The target was an AbrB family transcriptional regulator from Thermoprotei.

Target sequence: MKIREIVKVDSKGRITIPLVIREALDIREGMNVLLIADTSKKEVIVSPISQEAQLLEIEFEMEDRPGALAEVVSELARQGVDMIITRCTALKRGETAECLVVADVSKSTITTEKELEKLLNRLEPIRMVKVRSFQKSL

Starting minibinder sequence: SNEAALEEAREVLRALGFDNVDPIELNDDDDDDDDDDDVRVLVPARLRNARGEEAYLKIERYGGSYEITIYRRR

A model of the two together, with the target as the first chain:
Amino acid sequence: MKIREIVKVDSKGRITIPLVIREALDIREGMNVLLIADTSKKEVIVSPISQEAQLLEIEFEMEDRPGALAEVVSELARQGVDMIITRCTALKRGETAECLVVADVSKSTITTEKELEKLLNRLEPIRMVKVRSFQKSL
Amino acid sequence: SNEAALEEAREVLRALGFDNVDPIELNDDDDDDDDDDDVRVLVPARLRNARGEEAYLKIERYGGSYEITIYRRR
Repeated sequence: MKIREIVKVDSKGRITIPLVIREALDIREGMNVLLIADTSKKEVIVSPISQEAQLLEIEFEMEDRPGALAEVVSELARQGVDMIITRCTALKRGETAECLVVADVSKSTITTEKELEKLLNRLEPIRMVKVRSFQKSL
Repeated sequence: SNEAALEEAREVLRALGFDNVDPIELNDDDDDDDDDDDVRVLVPARLRNARGEEAYLKIERYGGSYEITIYRRR
């Protein structure tokens, strides 16, 4: 379902998420939303998150070959890591890709940045990993 | 290729629990030449799994490069 709304930014930089969008996304008062800005594309993604969420940002480079991304995603899923956003761009066609994952680790056995980096560095296609926490900015 | 990018996205979606067997159509231009730098949107698709969870897939092409983005709603 596609919902399109135009809203005005006020003098304090605020917008109101229209009711039709809040109802479609089940966004209620008091809930947190994740904002992901892509400055090169000049767009922002708004994603609702649970109050119990423990969010990590995973940035990695990997071999750009068929099935490499699926291997990484499958291992994260096996560990109970819930991937809210997965974005991969080929940095050099056929050689490397750069990926960003926003993950909720609240139901995972792996809950820290260092543990997750260690897990991912064991995977064959991984070439570089950086994991950061979102929770510090709340 | 465009089809290879779509197949990679399908494998990722299956790993995320979106086992959709229906083909996702590419919005590819039949007169596709690469004489400009425009971003070409090859796929938007909204998927729902058996648990009622939703995912949105976007595949974009930048000349010879691809970007695959998957958004999930909990």

All structures and binding outcomes described here came from computational prediction, and none was measured.

The first variant, R10K, had higher predicted affinity than the starting design. Position 10 lay in the binder's first helix, and neither arginine nor lysine kept a steady contact with the target. Elsewhere, binder Y71 gained packing against target I36, while binder K58 and E60 lost salt bridges to target E43 and K41, and binder Y62 stopped packing on K41. Any benefit was presumably indirect. This variant became the template, the best design so far and the basis for the next comparison.

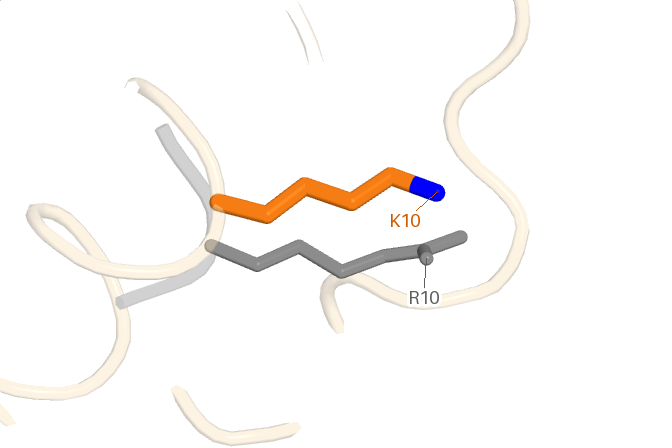
R10K, with the old side chain gray and the new one orange; target residues are blue in the close-ups, but none is near enough to appear here. Only one of the repeated predictions is pictured each time, with dashes for its possible hydrogen bonds; the text counts only contacts that most of the models share.

G64D+R72K was more likely to bind than the template, by the model. In a binder loop, G64 had only grazed target R93, whereas the aspartate rested against target K92, a reasonable neighbor for an acidic side chain. On the binder's third strand, K72 kept the arginine's salt bridge to target D82 and its backbone hydrogen bonding with I84. Binder R73 also settled against target I45 and S47. The pair could not be credited separately, and both joined the template.

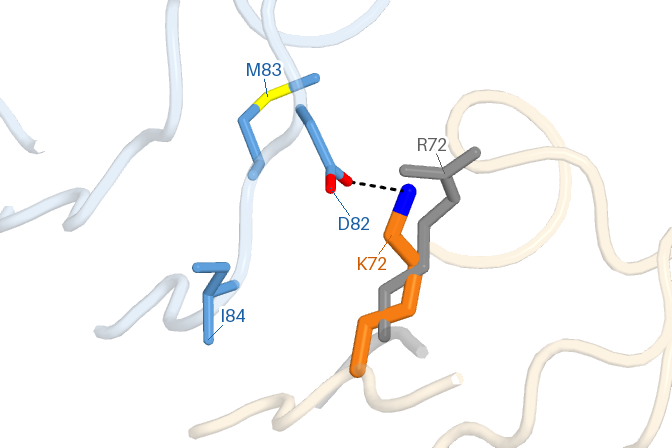
R72K beside target D82, M83 and I84.

With V39R+S65I+Y66R, predicted affinity was higher. At the start of the third strand, S65 had hydrogen bonded to the backbone of target A90; isoleucine instead lay against target L91, a plausible hydrophobic match. Position 66 kept its backbone pairing with A90, and loop position 39 had no lasting target contact before or after. Binder E8 also gained packing on target G67 and L69 and a hydrogen bond to the backbone of A70. All three substitutions were carried forward, their individual shares unknown.

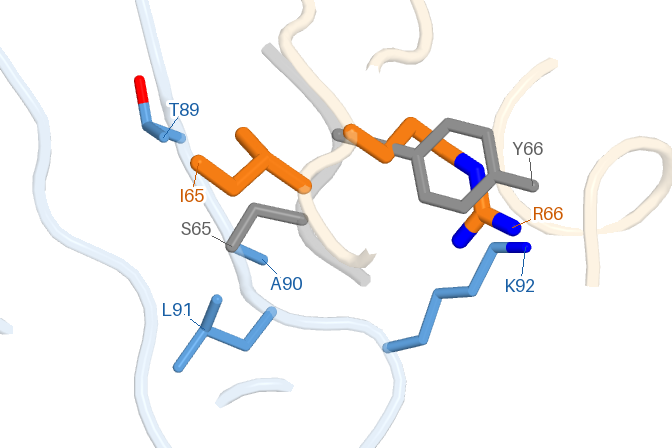
Y66R and S65I alongside target T89, A90, L91 and K92.

I65L+R73F left predicted affinity about the same. Leucine still touched target L91 and also reached T89. Near the other end of the strand, phenylalanine gave up the arginine's hydrogen bond to target S47 but kept the packing on I45 and S47 and added I36. Binder Y56 also met target D38. Extra nonpolar contact may have offset the lost hydrogen bond, and the template stayed as it was.

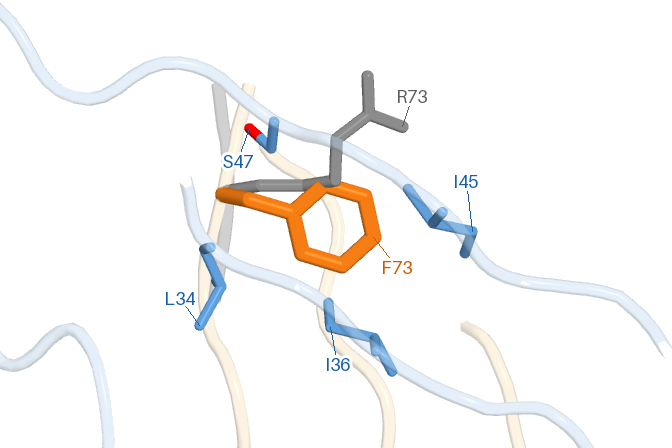
R73F among target L34, I36, I45 and S47.

By the model, E8A+R74Q was less likely to bind. Binder E8, in the first helix, had hydrogen bonded to the backbone of target G67, L69 and A70, where a loop runs into a helix. Alanine made no steady contact there, and binder V12 lost its packing on A70. At the binder's C-terminus, glutamine dropped the salt bridge from R74 to target D82. Either loss could have been responsible, and neither substitution was kept.

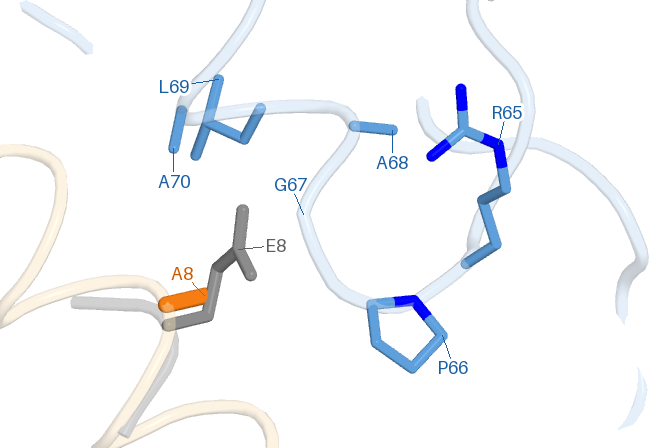
E8A next to the target stretch from R65 to A70.

Predicted affinity hardly moved with P44A+Y56F. Position 44, on the binder's first strand, had no regular contact with the target as either residue. On the second strand, Y56 had leaned on target I36 and I45, and phenylalanine did not maintain those contacts. That packing therefore seemed dispensable, although the variant gave no reason to replace the template.

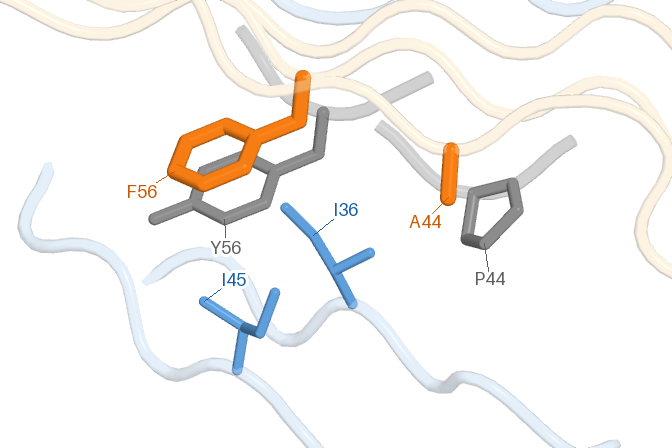
Y56F and P44A, with target I36 and I45.

E8A on its own lowered predicted affinity. The glutamate's hydrogen bonds and packing vanished again, as did the contact between binder V12 and target A70. Binder E11 now touched A70, while binder R61 lost its contact with target K92. The first turn of a helix exposes backbone NH groups that a carboxylate can cap and a methyl group cannot, which probably explained the cost. The template kept E8.

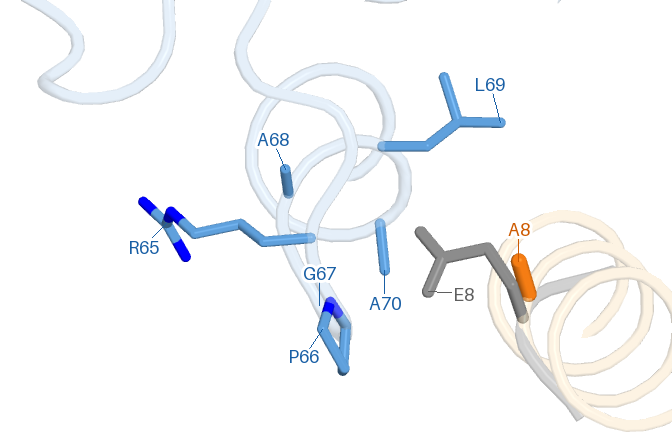
E8A with target R65, P66, G67, A68, L69 and A70.

R61Q+I68V was about as likely to bind as the template, by the model. On the second strand, glutamine still lay against target K92, without the arginine's like charge. On the third, valine preserved the backbone hydrogen bonding with target C88, as might be expected of another beta-branched residue suited to a strand. Removing the potential repulsion brought no evident gain in this pairing, and neither substitution was adopted.

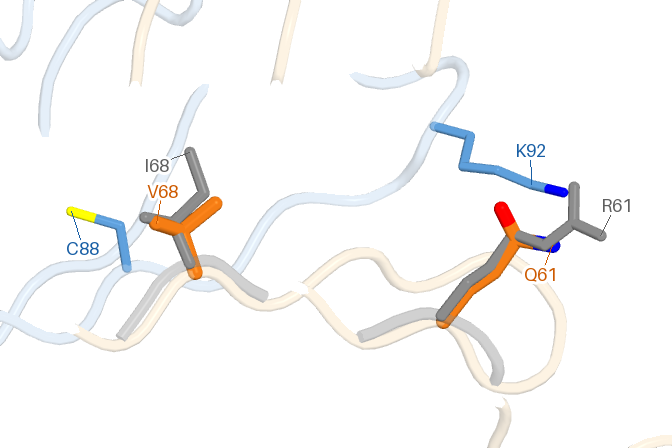
I68V and R61Q near target C88 and K92.

For I65R+E67D, predicted affinity was much lower. Arginine at 65 packed on target T89 and L91, bringing a charge beside the leucine. At 67, the shorter aspartate kept the hydrogen bond to T89 but no longer lay on target R87, and it sat near both an opposite charge, target K41, and a like one, target D38. Binder Y71 lost its hydrogen bond to R87, R74 its salt bridge to D82, and R61 its contact with K92. New salt bridges, from D67 to K41 and from binder R39 to target E43, apparently could not compensate. The pair was discarded.

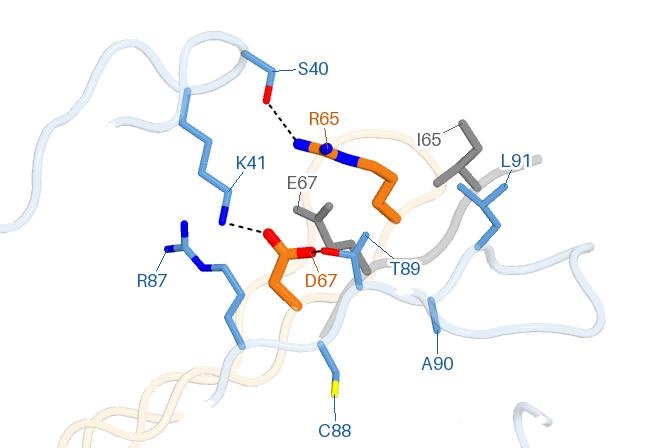
E67D and I65R, with target S40, K41 and the stretch from R87 to L91.

E8P+G63R+R66L was far less likely to bind, by the model. Proline made none of the glutamate's contacts at the start of the target helix, and binder V12 and R61 lost their packing on target A70 and K92. Loop residue G63 had just brushed K92, and arginine there found no steady partner. L66 retained the backbone pairing with target A90. Losing E8 probably contributed, but replacing a flexible loop glycine may also have hurt. The template stood.

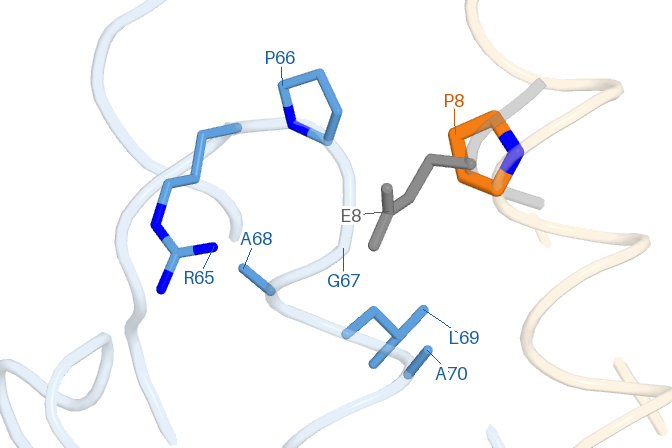
E8P facing target residues R65 through A70.

A15M+I68F+K72W also brought a large drop in predicted affinity. In the binder helix, methionine added target A70 to the alanine's contact with S74. F68 reached target L69 and C88, and W72 traded the salt bridge with target D82 for packing on D82 and M83. The backbone pairing survived, but binder E8, L16 and R61 lost packing on target G67, M83 and K92, respectively. Crowding or the missing charge pair could have been at fault, and none of the three was retained.

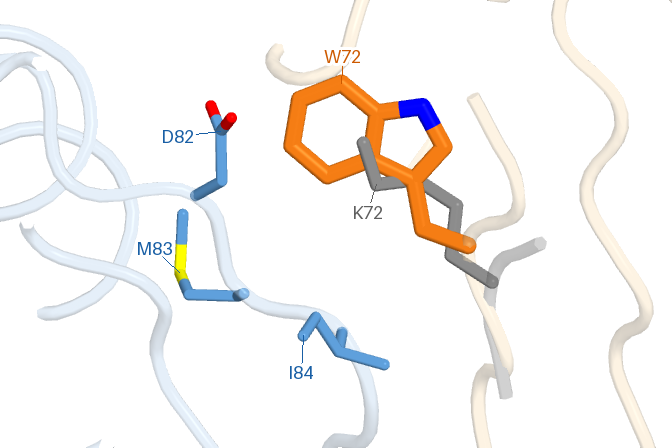
K72W beside target D82, M83 and I84.

I70N made binding much less likely, by the model. Binder I70, in the middle of the third strand, had paired through its backbone with target T86. The variant could not be placed on the target with confidence, so its contacts were unknown. Asparagine is polar and a poorer strand former than isoleucine, and may have destabilized the pairing or the binder's own fold. Isoleucine stayed.

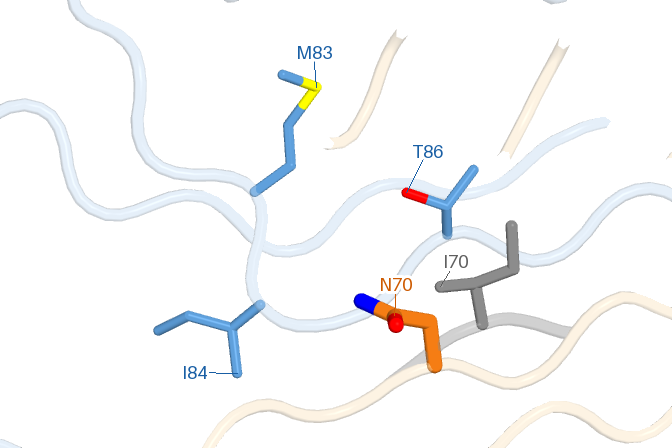
I70N, with the variant superimposed on the earlier design's pose, near target M83, I84 and T86.

Predicted affinity was lower with K72R, which restored the starting residue. Arginine kept both the salt bridge to target D82 and the backbone hydrogen bonding with I84, and even added packing on I84, so the contacts did not explain the decline. The comparison nonetheless isolated a preference for lysine in this template, and K72 remained.

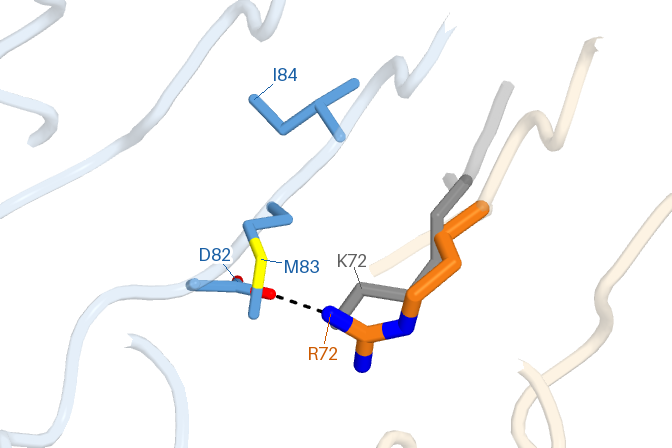
K72R with target D82, M83 and I84.

E11I sharply lowered predicted affinity. The glutamate, in the binder's first helix, had made only glancing contact with target A70, and isoleucine packed against that residue. The added contact gave no explanation for so large a loss. One possibility was that a beta-branched, nonpolar side chain suited this helical position poorly. The substitution was dropped.

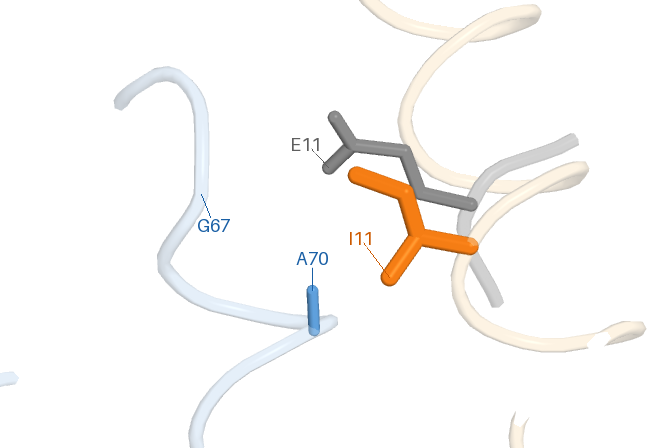
E11I near target G67 and A70.

With I68M, the model found binding neither more nor less likely. Methionine held the backbone pairing with target C88 and extended to touch target L69. Together with the earlier valine, this suggested that position 68 had some latitude among nonpolar side chains, but the extra reach earned nothing and the template was unchanged.

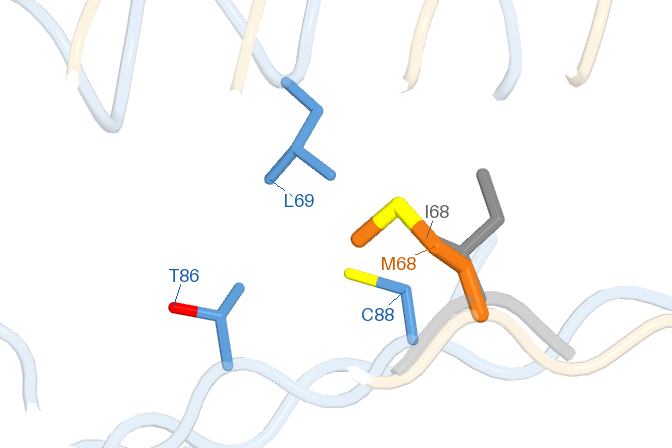
I68M among target L69, T86 and C88.

R66M+E67Q had lower predicted affinity than the template. On the third strand, M66 kept the backbone pairing with target A90, while Q67 still rested on target R87 and hydrogen bonded to T89. These unchanged contacts left the result unexplained. Both substitutions removed a charge, and a neutral amide may have complemented R87 less well than a carboxylate. Neither was carried forward.

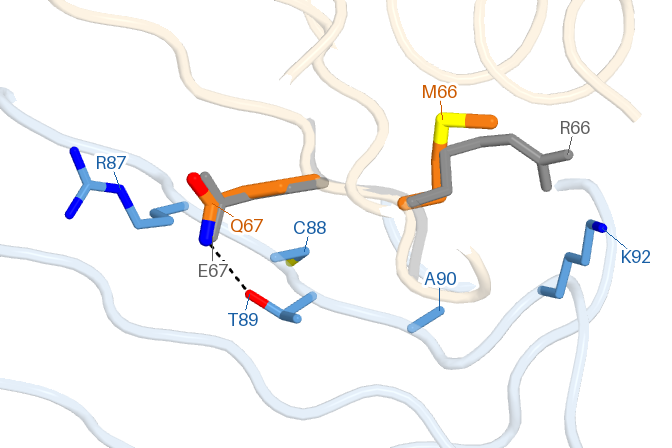
E67Q and R66M along target R87, C88, T89, A90 and K92.

The model rated I68L+Y71V less likely to bind. L68 preserved the backbone hydrogen bonding with target C88. Y71 had covered target L34, I36 and I85 and hydrogen bonded to R87, whereas the small valine scarcely reached target I84. Binder R61 also came away from target K92. Losing the tyrosine's ring and hydroxyl was the likelier cause, though it was not tested alone, and the template was retained.

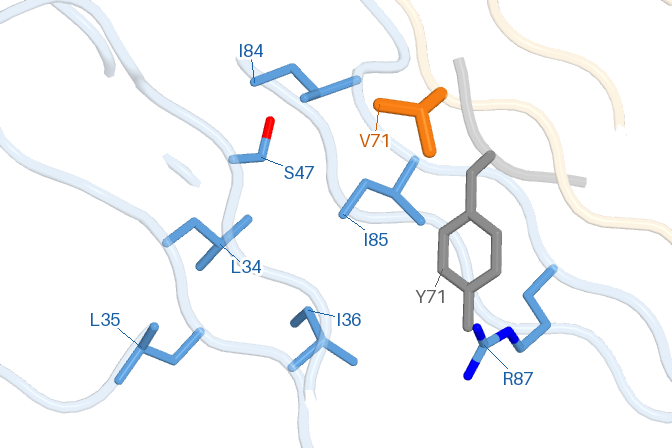
Y71V with target L34, L35, I36, S47, I84, I85 and R87.

R73T reduced predicted affinity. Threonine still touched target S47 but lost the arginine's hydrogen bond to it and the packing on target I45; binder R61 again left target K92. Since phenylalanine had been tolerated here alongside I65L, enough reach to cover I45 seemed to matter more than charge. R73 was kept.

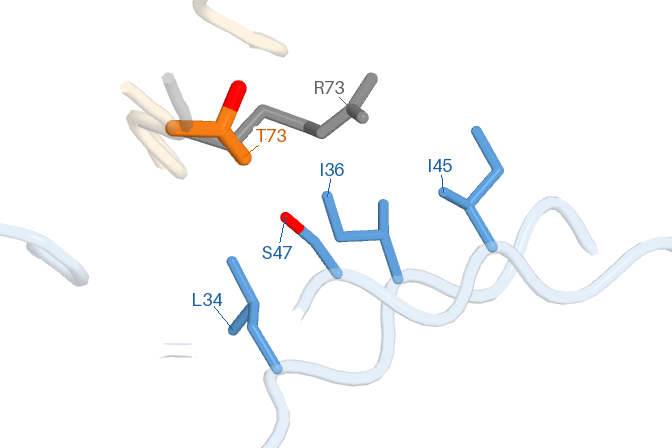
R73T among target L34, I36, I45 and S47.

The best design overall came from the third variant and carried R10K+V39R+G64D+S65I+Y66R+R72K. Its predicted affinity was far higher than that of the starting design, and its interface was modelled with confidence.

Final sequence: SNEAALEEAKEVLRALGFDNVDPIELNDDDDDDDDDDDRRVLVPARLRNARGEEAYLKIERYGDIREITIYKRR

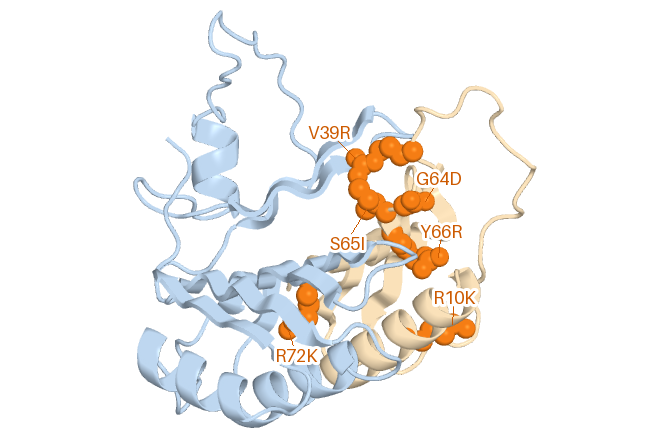
The whole final complex, with the target pale blue, the binder pale orange and the side chains that differ from the start shown as orange spheres.

Against this target, the predictions favored a binder strand running along the target's own, with the backbone at binder positions 64, 66, 68, 70 and 72 paired to target K92, A90, C88, T86 and I84. They supported isoleucine at 70, a moderately sized nonpolar residue at 68, and isoleucine or leucine at 65 against target L91. The preferred design also had glutamate at 67 by target R87 and T89, tyrosine at 71 over target L34, I36 and I85, lysine at 72 by target D82, and a large side chain at 73 reaching target I45. On the binder helix, the predictions favored glutamate at 8 to cap the backbone around target G67, L69 and A70. Binder V12, A15 and L16 supplied nonpolar packing nearby, around target V73, S74 and M83.

The single substitutions that the predictions disfavored were alanine at 8, isoleucine at 11, asparagine at 70, arginine at 72 and threonine at 73. Combinations that altered E67, shrank Y71 or added bulk at 15, 68 and 72 together also fared worse, with the blame less certain. Additional contact alone was no guarantee of higher predicted affinity.